# Reading a nanobody interface with an acyl carrier protein

A helical leucine, ringed by binder side chains and flanked by acidic residues, marks the site on this target, an acyl carrier protein from Actinomycetes. The binder is a nanobody of 121 residues. Every structure and binding outcome here comes from computation, not measurement.

Target sequence: MNVHQATALFRRVLENPEVTAESDFFDAGGDSLLATRVLSAVARDHGVELTFEDFLLAPTPATLAGAVSAGAVSGGAVSGGAVPTGAVSGGAVSAGAVSDGAVSGGPR

Starting nanobody: QVQLVESGGGLVQAGGSLRLSCAASGFSISTLVVRWYRQAPGKEREWVAAIDGSGGRAYYADSVKGRFTISRDNAKNTVYLQMNSLKPEDTAVYYCNVMILLPGLGLLDYWGQGTQVTVSA

This is the structural model for those sequences.
């Protein structure tokens, strides 16, 4: 994923053509549900599974493009290994942060 | 009761350095992503840096890479932003932020009050 692709993805998901490569997803109108759409599109189109914590660490199109590219290198290694999982190691934003069942409405 | 408090801002000449602190009270940040943002007058708030709960991964906006370093001291419940080689363009109010996704309760979004950084030519 390059920066242009990441910017286009943000613009499409947020329905906000003013997004630039340096725009923060949440300041530009994002919420946790829209973040899930971005992460799902990344997984589908680039084969990289990022977590919500990864997205908090890389919240702009420029940084998302870098994180996906780093994950694609690890993802190339994933033919014998796993996608980067270090972002989900934090307790509050662990695998449970994108939790099952209990997050019915998600953030507003 | 839950509070983030930034400190360490001030007036500095271009090329100078400052270290900002973000101290949390009422909750532990030891496992949380902490992010720094800044907002100059008349501009949109922009993301500056982020650090994961262990401090093992840190990310920076291109405009500050190589000049700013984010770090954390979980024993002090505090995150730092070391700002070196400061430029007039770095003049802004600096904010720290924590987002917590809670099962069943949604996304909690905490901001500090900010600390002013002014870099003179």

Numbering is sequential along each chain and follows no antibody scheme. In the starting model, that leucine, target Leu57, lies against binder Val33, Ala50, Asp52 and Tyr59. Binder arginines pair with target aspartates, and the CDR3 loop covers target Phe26 and Phe52.

Each design is made from the template, meaning the best design so far, and compared with it. Mutations carry forward only when their design becomes the template.

## Thr31 to Asn and Asp52 to Asn

How does this design stack up against the template on predicted binding?

Result: Behind it. Binder position 31 in CDR1 has no stable contact either way, and Asn52 in CDR2 rests on target Leu57 as the aspartate does. The binder shifts, but these contacts do not explain the loss.

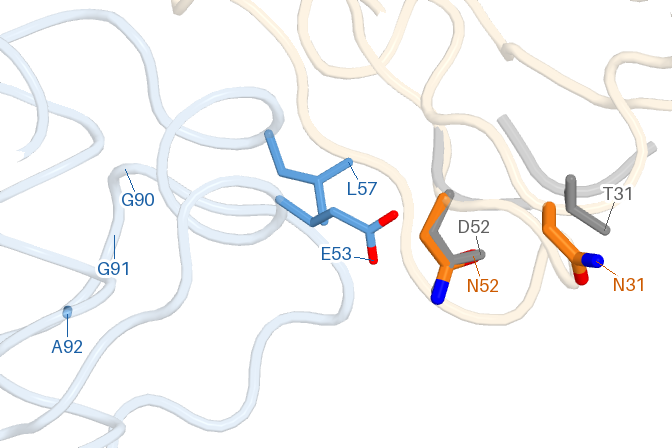
Asp52 to Asn and Thr31 to Asn, with old side chains gray, new ones orange and target residues, including Glu53 and Leu57, blue. Only one of the repeated predictions is pictured each time, with dashes for its possible hydrogen bonds; the description keeps to bonds found in a majority of the models.

## Thr31 to Leu and Leu32 to Val

Do these CDR1 mutations weaken the modelled interaction?

Result: Yes, they weaken it. Neither position holds a lasting contact before or after. The binder moves on the target, so an indirect effect on loop shape is possible.

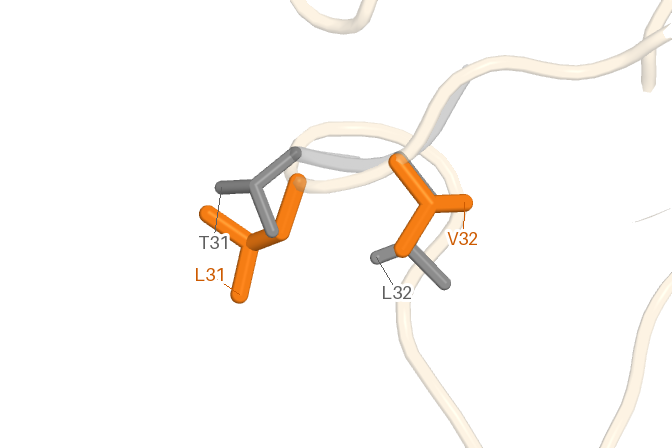
Thr31 to Leu and Leu32 to Val, with no target residue near enough to draw.

## Arg35 to Phe and Tyr59 to Val

Would this pair tighten or loosen the predicted grip?

Result: Loosen it greatly. In the template, CDR1 Arg35 forms a salt bridge with target Asp24 and leans on Leu56, while CDR2 Tyr59 covers target Leu57. The mutant cannot be placed reliably, perhaps because phenylalanine lacks the charge and valine the reach.

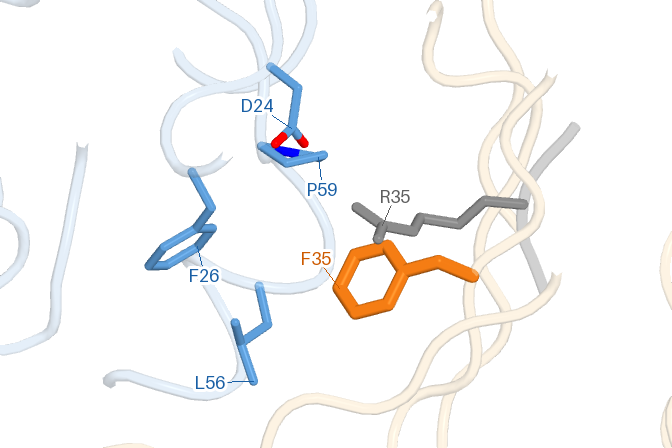
Arg35 to Phe beside target Asp24, Phe26 and Leu56.

## Val33 to Met and Ala50 to Val

Which label fits this pair: beneficial, detrimental or neutral?

Result: Strongly detrimental in the prediction. CDR1 Val33 nestles among target Glu53, Leu56 and Leu57, and CDR2 Ala50 also meets Leu57. The larger replacements yield no trustworthy complex, which suggests crowding at one or both positions.

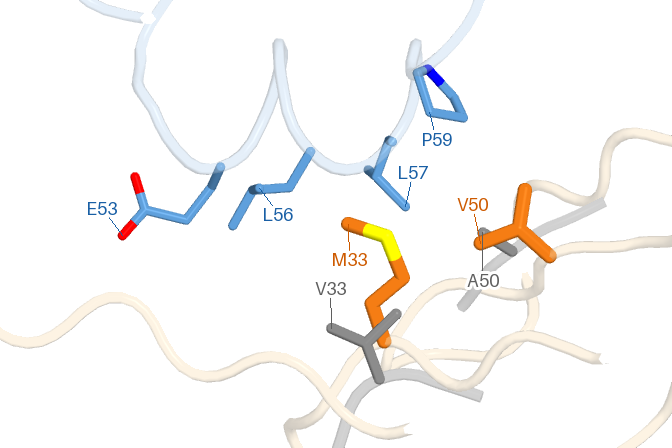
Val33 to Met and Ala50 to Val near target Glu53, Leu56 and Leu57.

## Arg57 to Ser and Leu107 to Met

Do these mutations do anything to predicted binding?

Result: Yes, they weaken it sharply, leaving the binder's placement uncertain. Serine cannot replace the salt bridge from CDR2 Arg57 to target Asp54. Flexible methionine may also fit target Phe26 and Phe52 less well than CDR3 Leu107 does.

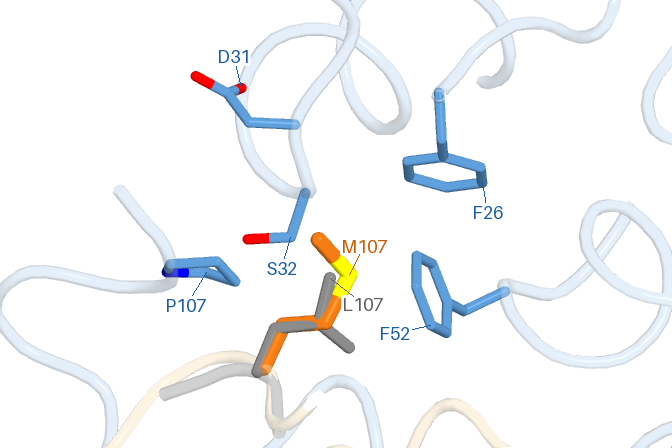
Leu107 to Met near target Phe26, Ser32 and Phe52.

## Thr31 to Asn and Ala50 to Leu

Does this pair affect how the nanobody binds?

Result: It seems to: predicted binding weakens severely, and no dependable arrangement emerges. Binder Thr31 has no regular partner, whereas Ala50 sits directly against target Leu57. Leucine may be too bulky there, although its effect is not isolated.

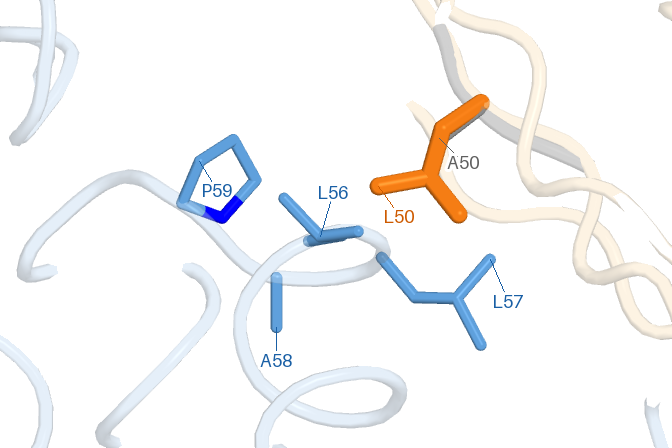
Ala50 to Leu beside target Leu56, Leu57 and Pro59.

## Ala50 to Pro and Leu101 to Phe

How does this design compare with the template on computed binding?

Result: Far behind it. In a shifted complex, binder Pro50 still meets target Leu57, and CDR3 Phe101 keeps target Phe52 while adding Ser32. The contacts do not account for the drop, though proline may strain the CDR2 backbone.

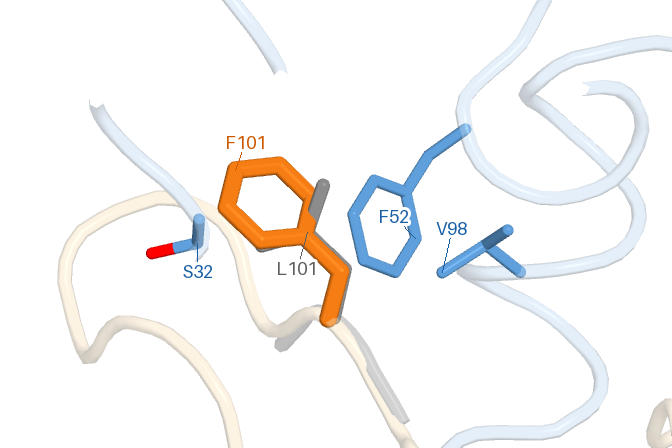
Leu101 to Phe with target Ser32, Phe52 and Val98.

## Arg35 to Glu and Gly104 to Lys

Does this pair weaken the predicted interaction?

Result: Yes, greatly, and the binding geometry becomes unclear. Glutamate puts a negative charge where binder Arg35 pairs with target Asp24, probably turning attraction into repulsion. CDR3 Gly104 only grazes target Val103 in the template, but its replacement could contribute.

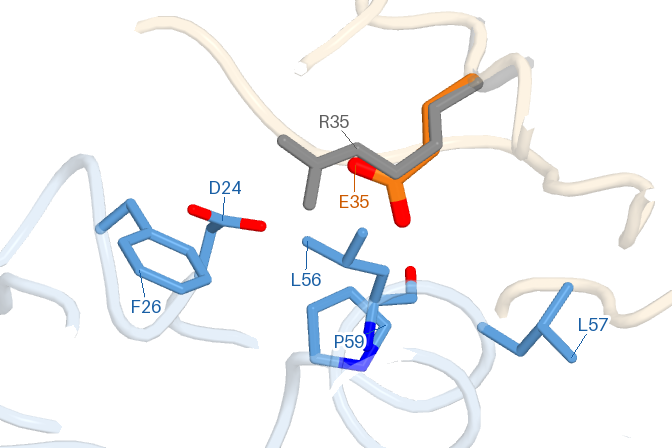
Arg35 to Glu near target Asp24, Phe26 and Leu56.

## Arg35 to Leu and Leu102 to Asn

Would these mutations tighten or loosen the modelled grip?

Result: Loosen it drastically, with no reliable fit to the target. Leucine at binder position 35 can offer nonpolar surface to target Leu56, but no charge to Asp24. CDR3 Leu102 merely brushes target Val103, making the missing salt bridge the likelier cause.

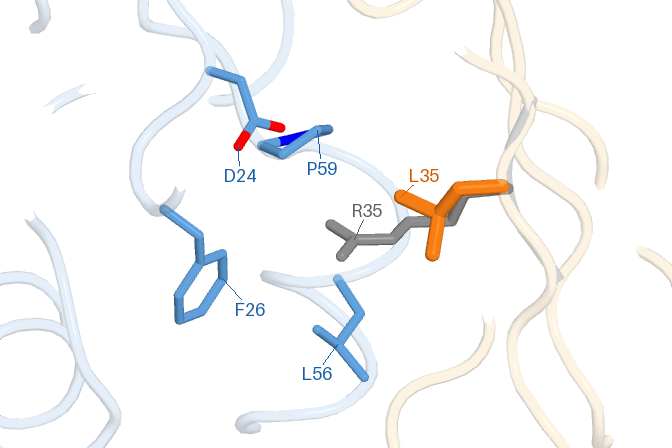
Arg35 to Leu beside target Asp24 and Leu56.

## Arg35 to Ser and Asp52 to Thr

Is this pair best labelled beneficial, detrimental or neutral?

Result: Highly detrimental to predicted binding. The model settles on no convincing complex. Short, neutral serine presumably gives up the arginine's hold on target Asp24 and Leu56, while branched Thr52 may sit differently against target Leu57.

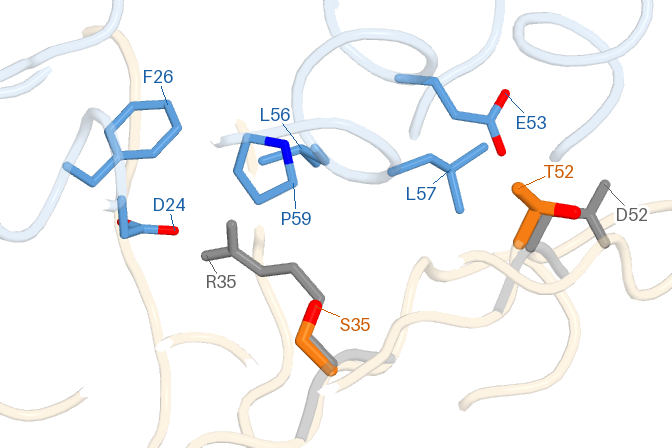
Arg35 to Ser and Asp52 to Thr with target Asp24, Leu56 and Leu57.

## Gly53 to Glu and Leu101 to Tyr

Do these mutations change computed binding at all?

Result: Yes, they weaken it greatly. The binder shifts, and its residue 101 leaves target Phe52 for Val98. Where CDR2 Gly53 skims target Glu53, the new glutamate brings like charges together, and framework Asp62 also approaches target Glu22. Lost packing and repulsion may both matter.

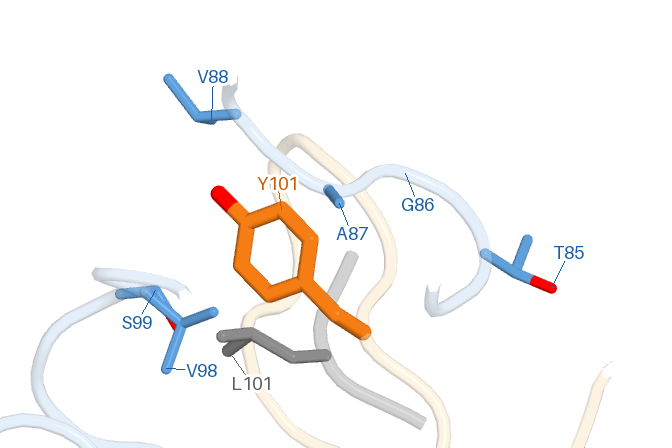
Leu101 to Tyr near target Val88, Val98 and Ser99.

## Asp52 to Phe and Gly104 to Phe

Do these phenylalanines affect how the nanobody binds?

Result: They seem to: predicted binding is much weaker, and the new contacts cannot be assigned. Binder Asp52 lies against target Leu57 and Gly104 lightly touches target Val103. Large rings may crowd the first site or distort CDR3 at the second.

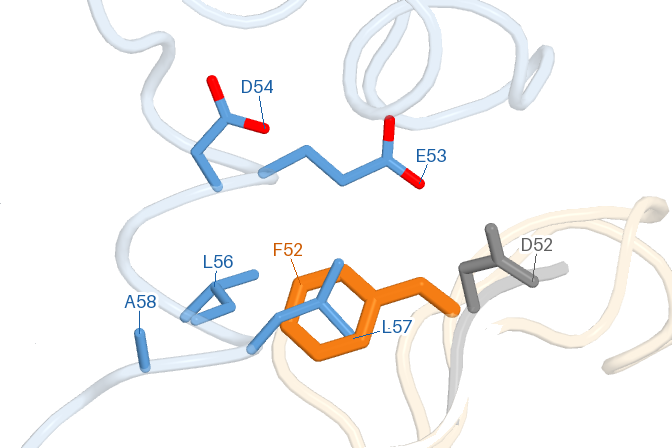
Asp52 to Phe beside target Glu53, Asp54 and Leu57.

## Val33 to Lys and Pro103 to Gln

Where does this design stand against the template on predicted binding?

Result: Far behind it, with no well-defined complex. Although target Glu53 is nearby, lysine probably suits target Leu56 and Leu57 less well than compact valine does. CDR3 Pro103 has no stable contact but may help shape its loop.

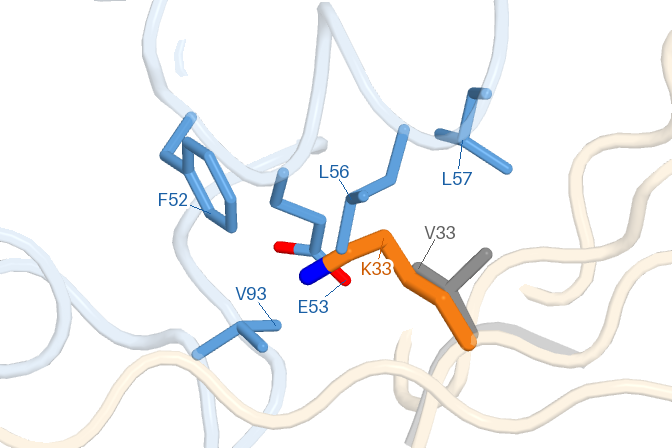
Val33 to Lys among target Glu53, Leu56 and Leu57.

## Gly53 to Glu and Leu105 to Asn

Does this pair weaken the modelled interaction?

Result: No, the predicted interaction tightens, and this design becomes the template. CDR3 Leu105 has no lasting partner, but in the shifted complex Asn105 makes a backbone hydrogen bond with target Ser32 and rests against Leu33. Binder Glu53 only grazes target Glu53, as the glycine does. The new CDR3 contacts plausibly outweigh the approach of binder Asp62 to target Glu22.

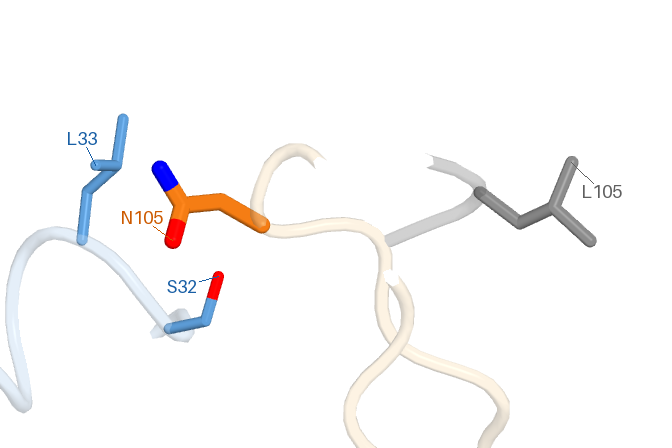
Leu105 to Asn with target Ser32 and Leu33.

## Ser54 to Gly and Asn105 to Leu

Would this pair tighten or loosen the predicted grip?

Result: Loosen it. The binder moves, and its residue 105 trades target Ser32 and Leu33 for glancing contact with Asp100, Gly101 and Val103. That exchange may explain the loss. CDR2 position 54 has no steady partner, though glycine could make its loop more mobile.

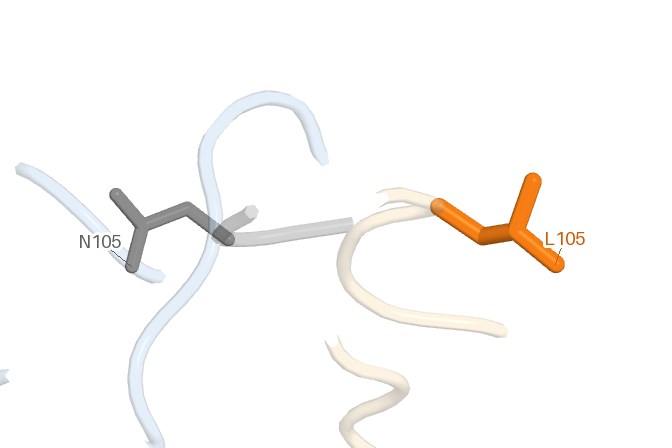
Asn105 to Leu, with no target residue within drawing range.

## Ser28 to Thr and Thr31 to Ser

Which label suits these CDR1 mutations: beneficial, detrimental or neutral?

Result: Neutral in the prediction, so the template stays. Both swaps are conservative, and neither position engages the target consistently. A shift separates binder Asp62 from target Glu22 without evident benefit.

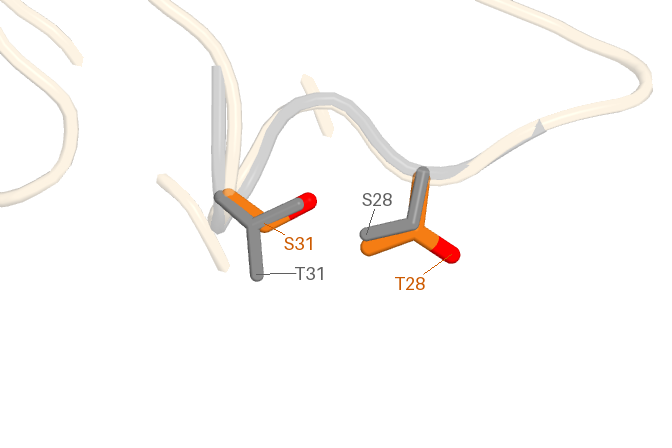
Ser28 to Thr and Thr31 to Ser, with no target residue close enough to show.

## Asn105 to Leu and Gly106 to Ile

Do these CDR3 mutations do anything to predicted binding?

Result: Yes, they strengthen it, and this design becomes the template. Despite a shift, binder Leu105 keeps the hydrogen bond with target Ser32 and the packing against Leu33, so neither requires asparagine. Binder position 106 makes no stable contact before or after. Since Leu105 misses this patch when its neighbour is glycine, isoleucine may help by restraining the loop.

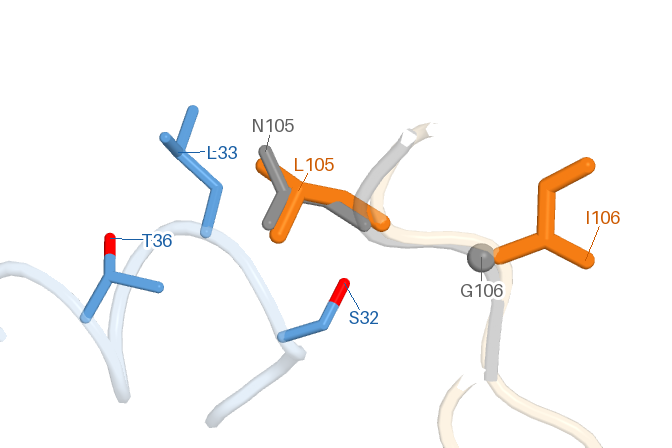
Asn105 to Leu and Gly106 to Ile near target Ser32, Leu33 and Thr36.

## Arg35 to Tyr and Ala58 to Ser

Does this pair affect how the nanobody binds?

Result: It seems to: computed binding falls steeply, and the binder's position is in doubt. Tyrosine can donate a hydrogen bond but cannot reproduce the salt bridge to target Asp24. CDR2 Ala58 has no regular contact, so suspicion falls mainly on losing the arginine.

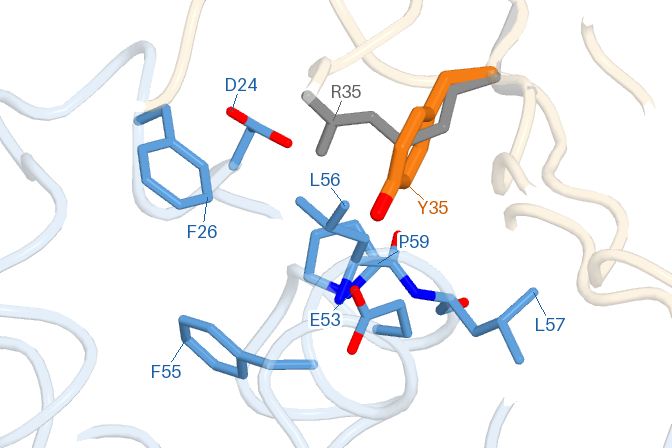
Arg35 to Tyr near target Asp24, Phe26 and Leu56.

## Ala50 to Leu and Leu105 to Phe

How does this design stack up against the template on predicted binding?

Result: Far behind it, with no credible placement. Leucine at binder position 50 may again crowd target Leu57, and a ring at position 105 could disturb the fit against target Ser32 and Leu33.

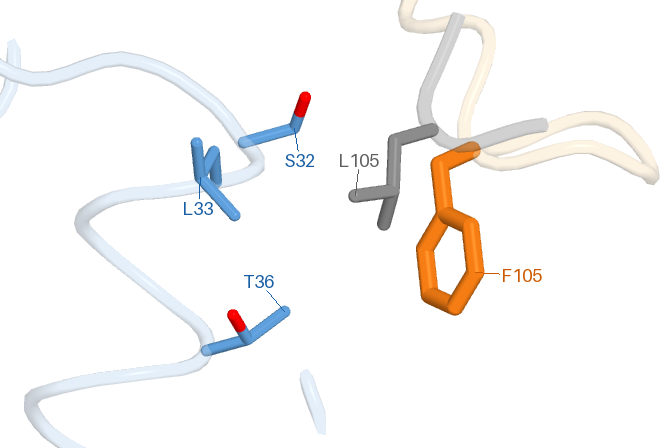
Leu105 to Phe beside target Ser32, Leu33 and Thr36.

## What this target wants from a binder

The best design overall comes from Asn105 to Leu with Gly106 to Ile. It differs from the start only by Gly53 to Glu and Gly106 to Ile, because position 105 returns to leucine. Its interface is modelled with confidence and its predicted binding is far better than the start's, although neither mutation is tested alone.

Final nanobody: QVQLVESGGGLVQAGGSLRLSCAASGFSISTLVVRWYRQAPGKEREWVAAIDESGGRAYYADSVKGRFTISRDNAKNTVYLQMNSLKPEDTAVYYCNVMILLPGLILLDYWGQGTQVTVSA

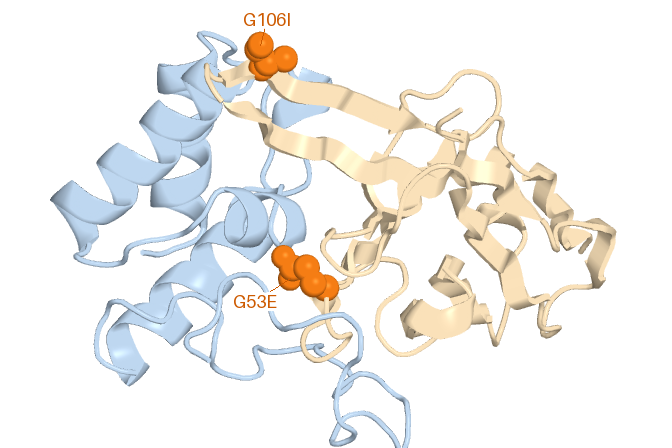
The whole final complex, with the target pale blue, the binder pale orange and side chains that differ from the start as orange spheres.

The predictions favor positive charge opposite the target's aspartates: binder Arg35 with Asp24, Arg45 with Asp27 and Arg57 with Asp54. The case is strongest for Arg35, since every design replacing it fares far worse, albeit always with a second mutation.

Around target Leu57, they favor compact binder residues at Val33, Ala50 and Asp52, alongside the ring of Tyr59. In the framework, Tyr37 hydrogen-bonds to target Asp24 and Trp47 covers target Pro59, Thr60 and Thr63, though neither is varied.

In CDR3, they favor nonpolar, nonaromatic Met99, Leu101 and Leu107 over the patch formed by target Phe26 and Phe52. They also favor a loop that brings binder residue 105 to target Ser32 and Leu33, perhaps aided by Ile106.

The changes to avoid, on these predictions, are removing the binder's salt-bridging arginines, adding bulk around target Leu57, and putting aromatic rings in place of the CDR3 leucines at positions 101 and 105.